# Varying a nanobody against a SnoaL-like domain-containing protein

The target is a SnoaL-like domain-containing protein: MNTTESVLDHHLETFAEQDLTGVMEDYTDGSVVVTNMGTFRGREEIEGLFEDLFAEFADPEATITMDEQLTEGEFGYIIWHAETPENVYEFATDTFYIPDEIIEFQTFAGKVSPKD

The starting binder is a nanobody of 126 residues: QVQLVESGGGLVQAGGSLRLSCAASGRTFSIQAMGWYRQAPGKQRELVAAILRKGRTEYGDFVKGRFTISRGNAKNTVYLQMNSLSVEDTAVYYCAASRTLFGPKYKYTDDHMDYWGQGTQVTVSS

In silico complex, binder last:
Amino acid sequence: MNTTESVLDHHLETFAEQDLTGVMEDYTDGSVVVTNMGTFRGREEIEGLFEDLFAEFADPEATITMDEQLTEGEFGYIIWHAETPENVYEFATDTFYIPDEIIEFQTFAGKVSPKD
Amino acid sequence: QVQLVESGGGLVQAGGSLRLSCAASGRTFSIQAMGWYRQAPGKQRELVAAILRKGRTEYGDFVKGRFTISRGNAKNTVYLQMNSLSVEDTAVYYCAASRTLFGPKYKYTDDHMDYWGQGTQVTVSS
């Protein structure tokens, strides 16, 4: 078990629990999350992103399915899909750069279709 | 594609113990949970035990502390230690695996299991 794999597992666990304090343990003021909807820099902006996501994903009807989960060196990689009352996440992928015990850089791209 | 192979079933006397094993192979990287279900003749399939990738466990109510699920060192193998067996435990036991990332609201895992083994018979004689 390596540090990169451990941090990735922690990230997914805290996301699944909607544990805002827990998920933010893996980010610092130097962290950057680049998405197809914008870029979030530093802990305050990243926390806001997760506050919004957790509000959506805390719903009992929300489901998340991991299609791929792996690490390569200091990088993590996931492919997933999800459904919430508000949206269908038809395809989503994240890449994580985890050189130490923190997520230094992360990308997210997803095809998200709103539900009427 | 994930294949699940169960082993360890068989005939055991009431009050006895049995240990089941399930090995997963193939594209196992995305598996988030593995577990055991059972189905007795004329009954619906029911959760016995599940273990999440991070180690949290769930048990069916009928287990009452008699069974323990655990994960092997390779993370692709799970075990079910079955103690204090009774005739009511006679069933086909199936290994199952899921790609679902389970939060607190997903306590019933049957609806989210993607892969199933062929089953192994456990018969408890009086």
């Amino acid at each position: 078990m390596n540090t990169t794999e451990s941090v990735l597992d922690h990230h997914l666990e805290t996301f699944a629990e909607q544990d805002l304090t827990g998920v933010m343990e893996d980010y610092t003021d130097g962290s950057v999350v680049v998405t197809n909807m914008g870029t979030f820099r530093g802990r305050e902006e990243i926390e806001g992103l997760f506050e919004d996501l957790f509000a959506e994903f805390a719903d009992p009807e929300a489901t998340i399915t991991m299609d791929e989960q792996l690490t390569e060196g200091e990088f993590g990689y996931i492919i997933w899909h999800a459904e919430t009352p508000e949206n269908v996440y038809e395809f989503a992928t994240d890449t994580f750069y985890i050189p130490d015990e923190i997520i230094e850089f992360q990308t997210f791209a997803g095809k998200v279709s709103p539900k009427d | 594609q994930v294949q699940l192979v169960e082993s360890g079933g068989g005939l055991v006397q009431a009050g006895g113990s049995l240990r089941l094993s399930c090995a997963a192979s193939g594209r196992t990287f995305s598996i988030q949970a593995m577990g055991w279900y059972r189905q007795a003749p004329g009954k619906q399939r029911e959760l016995v035990a599940a273990i999440l990738r991070k180690g949290r466990t769930e048990y069916g109510d009928f287990v009452k502390g008699r069974f323990t699920i655990s994960r092997g060192n390779a993370k692709n193998t799970v075990y079910l230690q079955m103690n204090s067996l009774s005739v009511e435990d006679t069933a086909v036991y199936y290994c199952a695996a899921s790609r679902t990332l389970f939060g607190p609201k997903y306590k019933y895992t049957d609806d989210h299991m993607d892969y199933w083994g062929q089953g192994t018979q456990v018969t408890v004689s009086s």

The site is rich in acidic residues and has two parts: a helical face running from the target's Glu5 to Glu17, and a strand that includes Ile64 to Leu70. All three of the nanobody's binding loops reach it. CDR1 lies along the strand, CDR2 faces the helix, and CDR3 touches both. Residues are numbered sequentially along each chain, without an antibody numbering scheme.

Every structure and outcome here is a computed prediction, and none has been tested by experiment. Each trial makes one edit to the template, meaning the best design so far.

1. What happens when CDR2 is edited from lysine 54 to histidine? Predicted binding is about the same, and the template stays. Lys54 rests against the target's Asp9 and Glu13, while histidine meets only Glu13. Elsewhere, the binder's Arg56 gains a salt bridge to target Glu17, and its Leu101 loses contact with target Leu12. These shifts may cancel out.

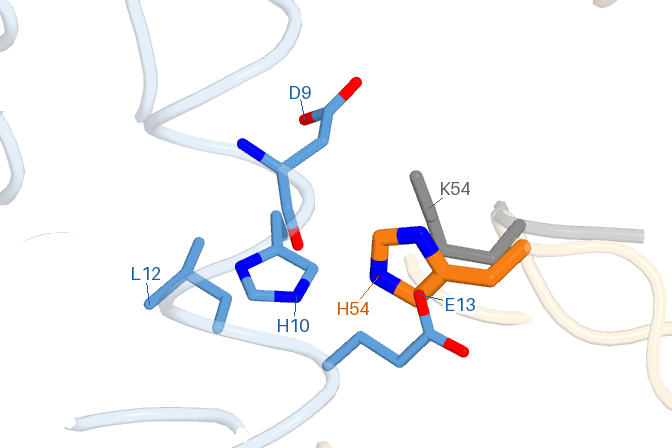
Lysine 54 to histidine, with the old side chain in gray, the new one in orange, and target Asp9, His10, Leu12 and Glu13 in blue. Dashes in these pictures mark polar contacts in a single prediction; some don't hold up in repeat predictions, and the text doesn't count them.

2. How does the neighboring edit, arginine 53 to glutamine, fare? This variant is predicted to bind more weakly and is set aside. Arg53 forms a salt bridge with Asp9 on the target's helix, whereas the glutamine variant cannot be placed reliably. Glutamine is shorter and uncharged, which may suit this acidic surface less well.

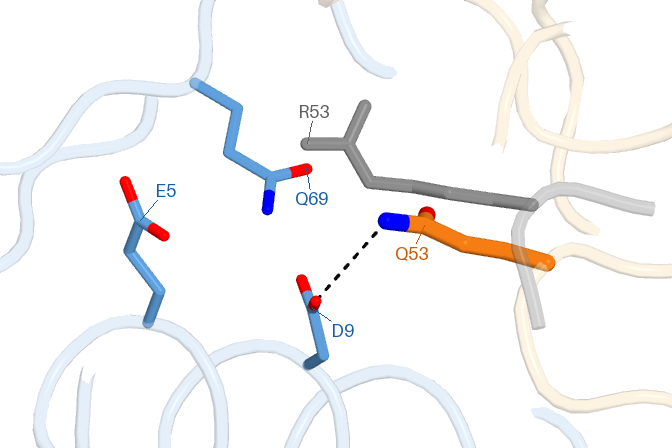
Arginine 53 to glutamine, with target Glu5, Asp9 and Gln69.

3. What does arginine 99 to glycine do in CDR3? It weakens predicted binding, so arginine stays. Arg99 lies against the target's Thr65, forms a backbone-to-backbone hydrogen bond with Met66, and pairs its charge with Asp67. With glycine, the binder's position is uncertain. Removing the side chain and making the backbone more flexible could both contribute.

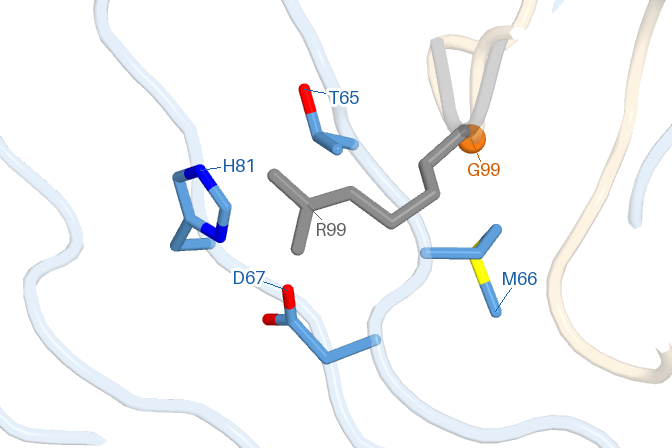
Arginine 99 to glycine, beside target Thr65, Met66, Asp67 and His81.

4. In CDR1, what comes of glutamine 32 to isoleucine? The design is predicted to bind more weakly, and the edit is dropped. Gln32 touches the target's Met66 and hydrogen-bonds to Gln69. Isoleucine might pack against a methionine, but its side chain cannot form a hydrogen bond. That explanation is tentative, since the variant has no dependable modelled arrangement.

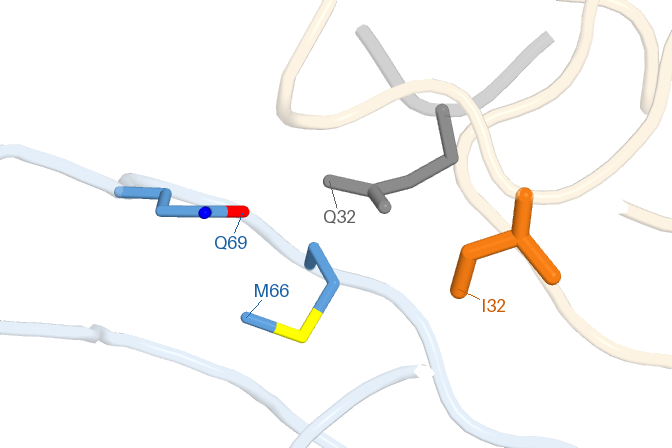
Glutamine 32 to isoleucine, with target Met66 and Gln69.

5. Back in CDR2, what about lysine 54 to serine? The serine variant is predicted to bind more tightly and becomes the template. Where lysine leans on the target's Asp9 and Glu13, serine keeps the Glu13 contact and adds a hydrogen bond to it. Neither lysine nor histidine makes that bond, suggesting that a well-placed hydroxyl is worth more here than a positive charge.

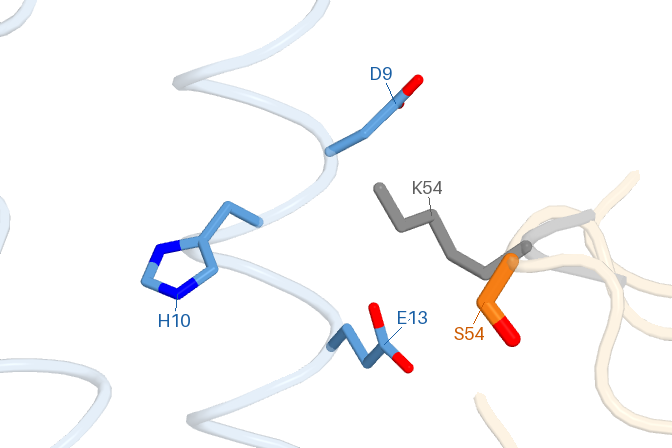
Lysine 54 to serine, near target Asp9, His10 and Glu13.

6. With Ser54 in place, how does arginine 53 to tyrosine turn out? Predicted binding is far weaker, and the template is unchanged. Here Arg53 both pairs with the target's Asp9 and touches Gln69, spanning helix and strand. The tyrosine variant has no clear placement. A rigid, neutral ring is probably a poor substitute for a flexible chain with a charged, hydrogen-bonding tip.

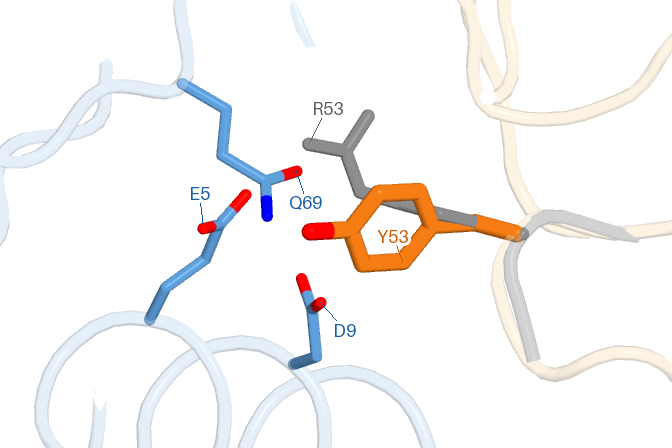
Arginine 53 to tyrosine, with the variant laid onto the earlier design's pose beside target Glu5, Asp9 and Gln69.

7. What follows from glycine 103 to glutamate in CDR3? The nanobody is predicted to bind far more weakly, so glycine is kept. Gly103 only grazes the target's Ala16, and the variant's contacts cannot be read with confidence. Glycine may allow a loop shape that glutamate disfavors, or the added negative charge may be unwelcome at an acidic site.

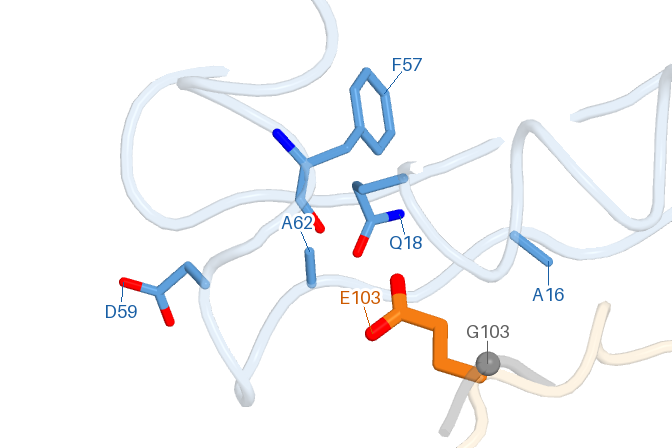
Glycine 103 to glutamate, with target Ala16, Gln18, Phe57, Asp59 and Ala62.

8. One residue along, what is the effect of proline 104 to leucine? Predicted binding is essentially unchanged, and proline stays. Both side chains sit against the target's Glu17, so either nonpolar group seems adequate. The binder's Lys105 also picks up a hydrogen bond to target Gln18, with no evident net benefit.

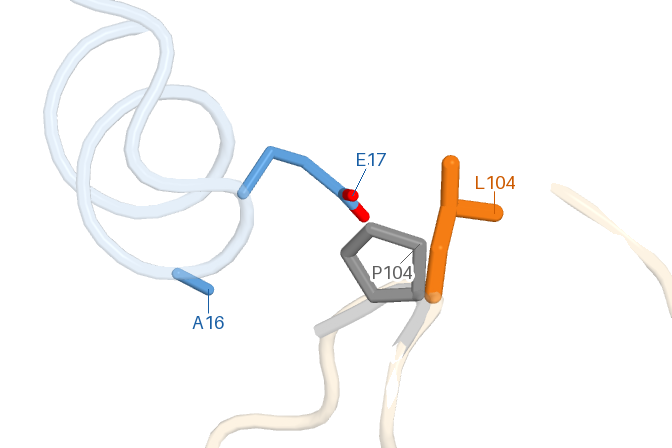
Proline 104 to leucine, next to target Ala16 and Glu17.

9. How does CDR3 respond to tyrosine 106 to tryptophan? The variant is predicted to bind about as tightly as the template, which is retained. Tyr106 contacts the target's Thr63, while the larger tryptophan makes no consistent contact with the target. The Thr63 contact therefore appears to contribute little.

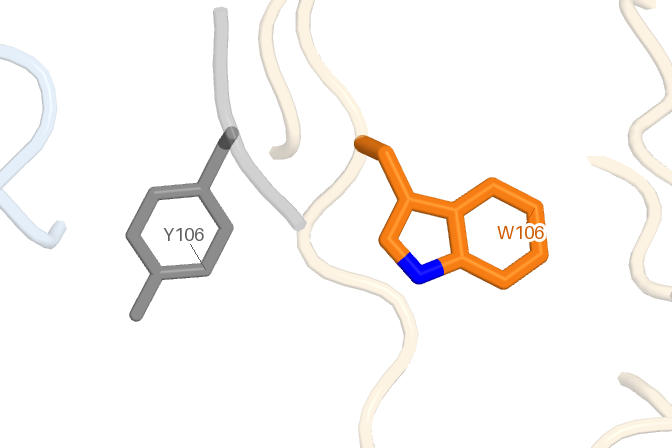
Tyrosine 106 to tryptophan, with the old binder laid onto the new pose and no target residue close enough to draw.

10. What does arginine 53 to leucine do in CDR2? Modelled binding becomes far weaker, and the edit is discarded. Arginine's contacts with the target's Asp9 and Gln69 give way to an unresolved binding position. Leucine's side chain offers neither charge nor hydrogen bonds, and together with tyrosine it suggests that hydrophobic bulk fits poorly between these polar residues.

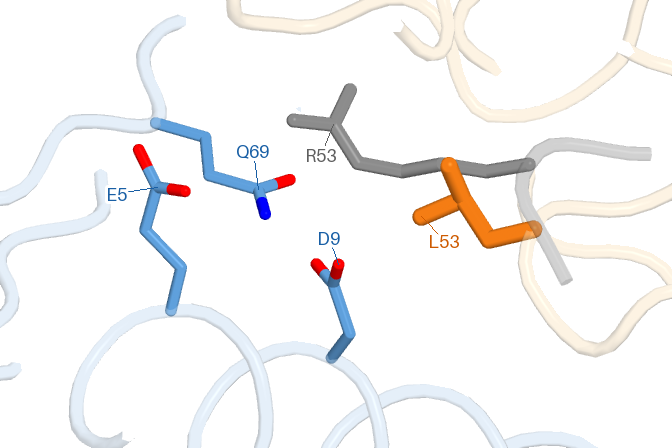
Arginine 53 to leucine, with target Glu5, Asp9 and Gln69.

11. What about threonine 100 to tryptophan in CDR3? This design is predicted to bind far more weakly and is not carried forward. Thr100 only brushes the target's Ile64 and Thr65, but its neighbors, Arg99 and Leu101, both make backbone hydrogen bonds to that strand. The tryptophan variant cannot be positioned with confidence. Its large ring system may disturb the close approach that this pairing needs.

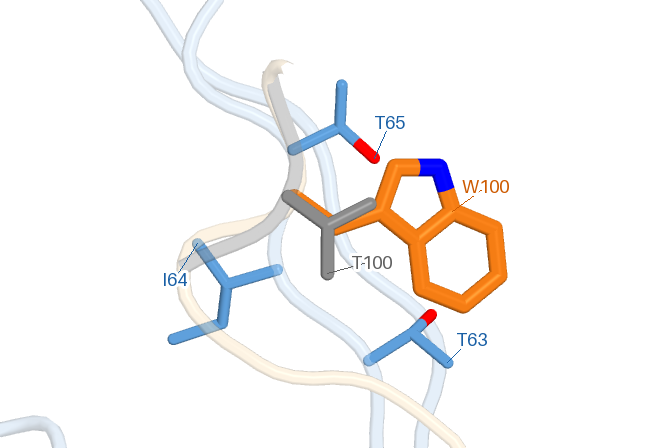
Threonine 100 to tryptophan, alongside target Thr63, Ile64 and Thr65.

12. Next door, how does arginine 99 to phenylalanine compare? It is predicted to bind more weakly, so Arg99 remains. Phenylalanine preserves the backbone hydrogen bond to the target's Met66 but loses the Thr65 packing and the Asp67 salt bridge. New links from binder Ser30 to the backbone of target Asp67, and from binder Arg56 to target Glu13, do not compensate. As with glycine, the result suggests that arginine's side chain matters.

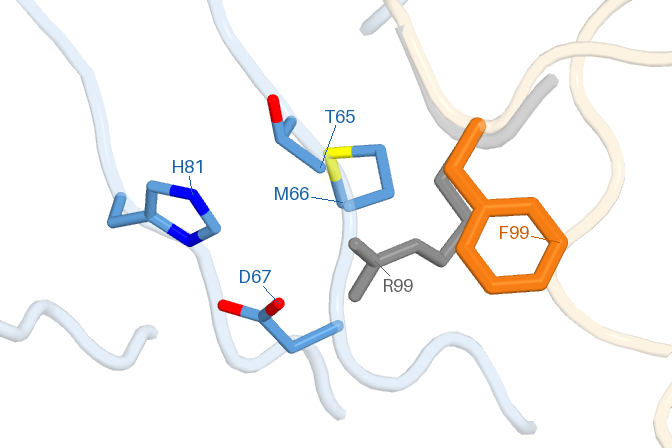
Arginine 99 to phenylalanine, beside target Thr65, Met66, Asp67 and His81.

13. What results from glutamine 32 to tyrosine in CDR1? The prediction is for far weaker binding, and the template stands. Glutamine fits against the target's Met66 and bonds to Gln69, while tyrosine leaves the complex poorly defined. Tyrosine can form hydrogen bonds too, but its hydroxyl sits beyond a bulky ring and probably cannot reproduce glutamine's geometry.

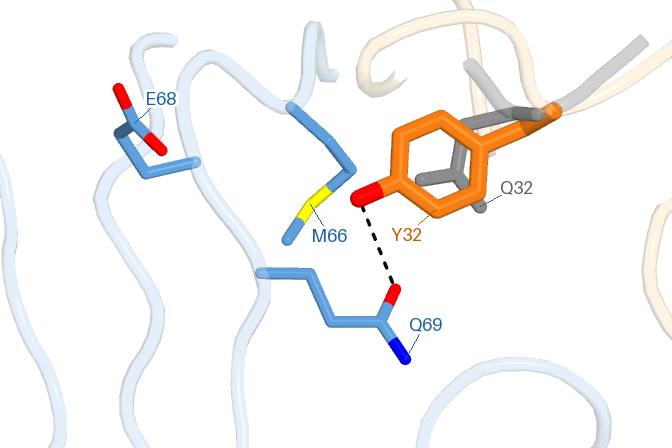
Glutamine 32 to tyrosine, with target Met66, Glu68 and Gln69.

14. At the same position, what does glutamine 32 to arginine bring? The variant is predicted to bind more weakly, and glutamine is kept. No reliable arrangement emerges to replace the contacts with the target's Met66 and Gln69. Nonpolar, aromatic and positively charged replacements all fall short, which points to a preference for glutamine's particular size and neutral amide.

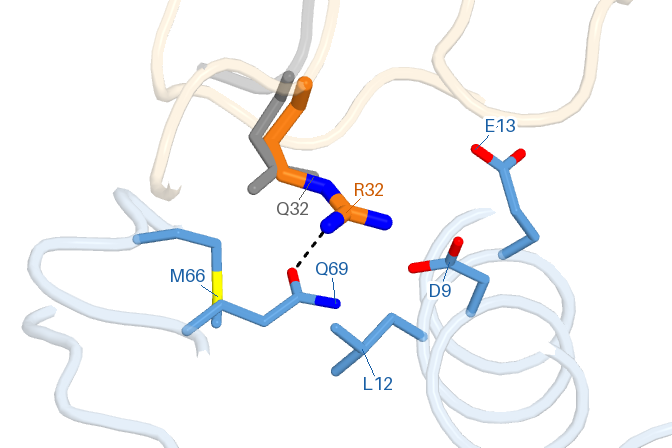
Glutamine 32 to arginine, among target Asp9, Leu12, Glu13, Met66 and Gln69.

15. Earlier in CDR1, how does phenylalanine 29 to serine fare? The design is predicted to bind more tightly and takes over as the template. Phe29 scarcely reaches the target's Gln69. Ser29 hydrogen-bonds to target Glu68, pairs its backbone with that of Gln69, and rests against Leu70. The small residue plausibly lets the loop settle closer to the strand. The binder's framework Lys75 also regains the salt bridge to target Glu5 seen in the starting design.

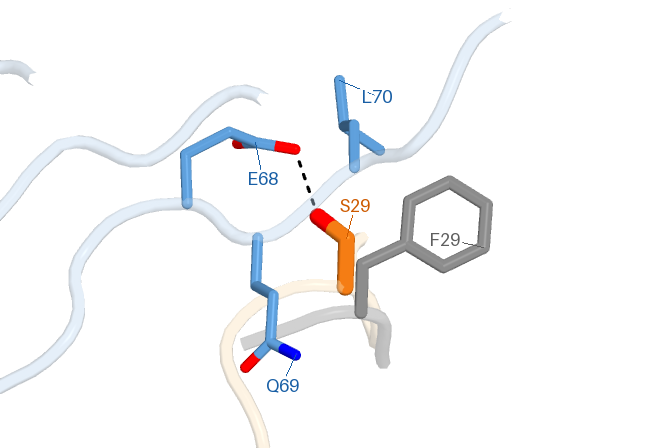
Phenylalanine 29 to serine, along target Glu68, Gln69 and Leu70.

16. On this template, what happens with arginine 53 to threonine? Predicted binding weakens, so the edit is left behind. Arginine reaches the target's Asp9 and Gln69, whereas threonine makes only glancing contact with Asp9. The binder's Arg56 also loses a salt bridge to target Glu17. Threonine is polar, but it seems too short to stand in for arginine.

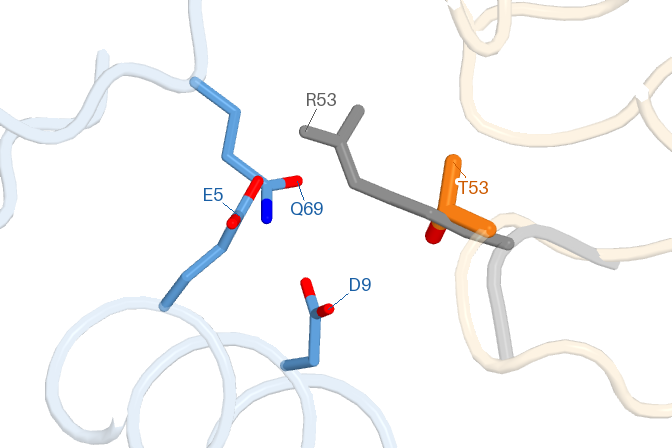
Arginine 53 to threonine, with target Glu5, Asp9 and Gln69.

17. What is the effect of phenylalanine 102 to leucine in CDR3? The leucine variant is predicted to bind more tightly and becomes the template. Both residues only skim the target's Ala16, and two salt bridges disappear: binder Arg53 to target Asp9, and binder Arg56 to target Glu17. The contacts do not explain the improvement.

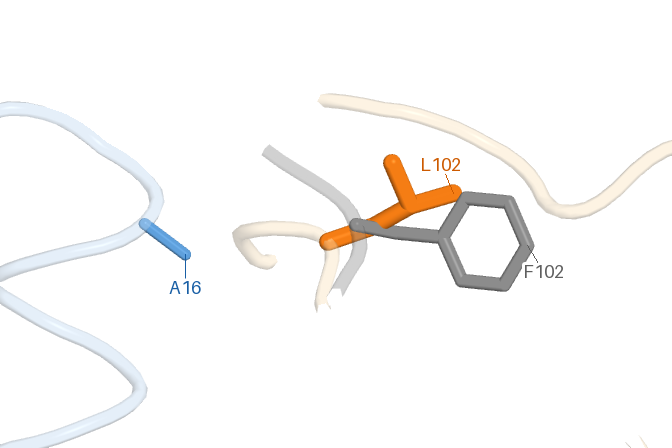
Phenylalanine 102 to leucine, near target Ala16.

The best design overall carries three edits: lysine 54 to serine, phenylalanine 29 to serine and phenylalanine 102 to leucine. It is predicted to bind far more tightly than the starting nanobody, and its interface is modelled with confidence.

Its sequence is: QVQLVESGGGLVQAGGSLRLSCAASGRTSSIQAMGWYRQAPGKQRELVAAILRSGRTEYGDFVKGRFTISRGNAKNTVYLQMNSLSVEDTAVYYCAASRTLLGPKYKYTDDHMDYWGQGTQVTVSS

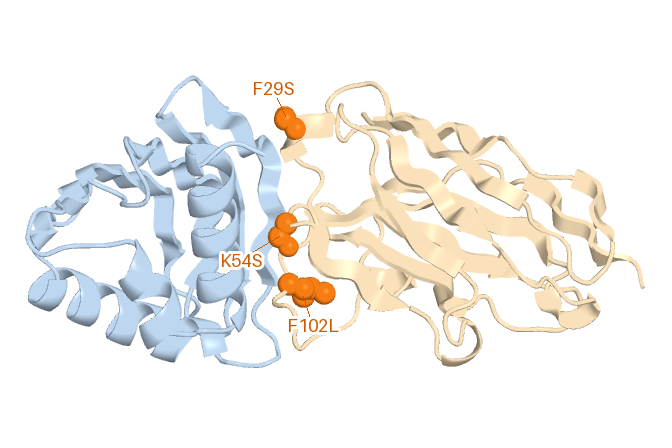
The whole final complex, with the target in pale blue, the binder in pale orange, and the side chains that differ from the start as orange spheres.

What does this target want from a binder? Along the strand, the predictions favor backbone pairing, with the binder's Leu101, Arg99 and Ser29 bonded to the target's Ile64, Met66 and Gln69, respectively. Side chains add to this: a small hydroxyl at position 29 for target Glu68, glutamine at 32 for Met66 and Gln69, and arginine at 99 for Asp67. Leu101, which no trial varies, supplies nonpolar packing against the target's Leu12, Ala16, Ile64 and Met66.

On the helix, the predictions favor serine at binder position 54, hydrogen-bonded to target Glu13. The binder's Lys75 pairs with target Glu5, while its Pro104 and the backbone of Lys105 meet Glu17. Arginine at 53 outperforms every replacement tried, yet in the best design it hydrogen-bonds to the target's Gln69 and has no salt bridge to Asp9. Its reach and hydrogen-bond donors may therefore matter more than any one charge pair.

The predictions also prefer leucine to phenylalanine at binder position 102, and they tolerate leucine at 104 and tryptophan at 106. They argue against replacing Gln32, Arg53 or Arg99, with especially large penalties for tyrosine at 32 and for tyrosine or leucine at 53. Tryptophan at 100 and glutamate at 103 are likewise best avoided, even though the residues they replace hardly touch the target.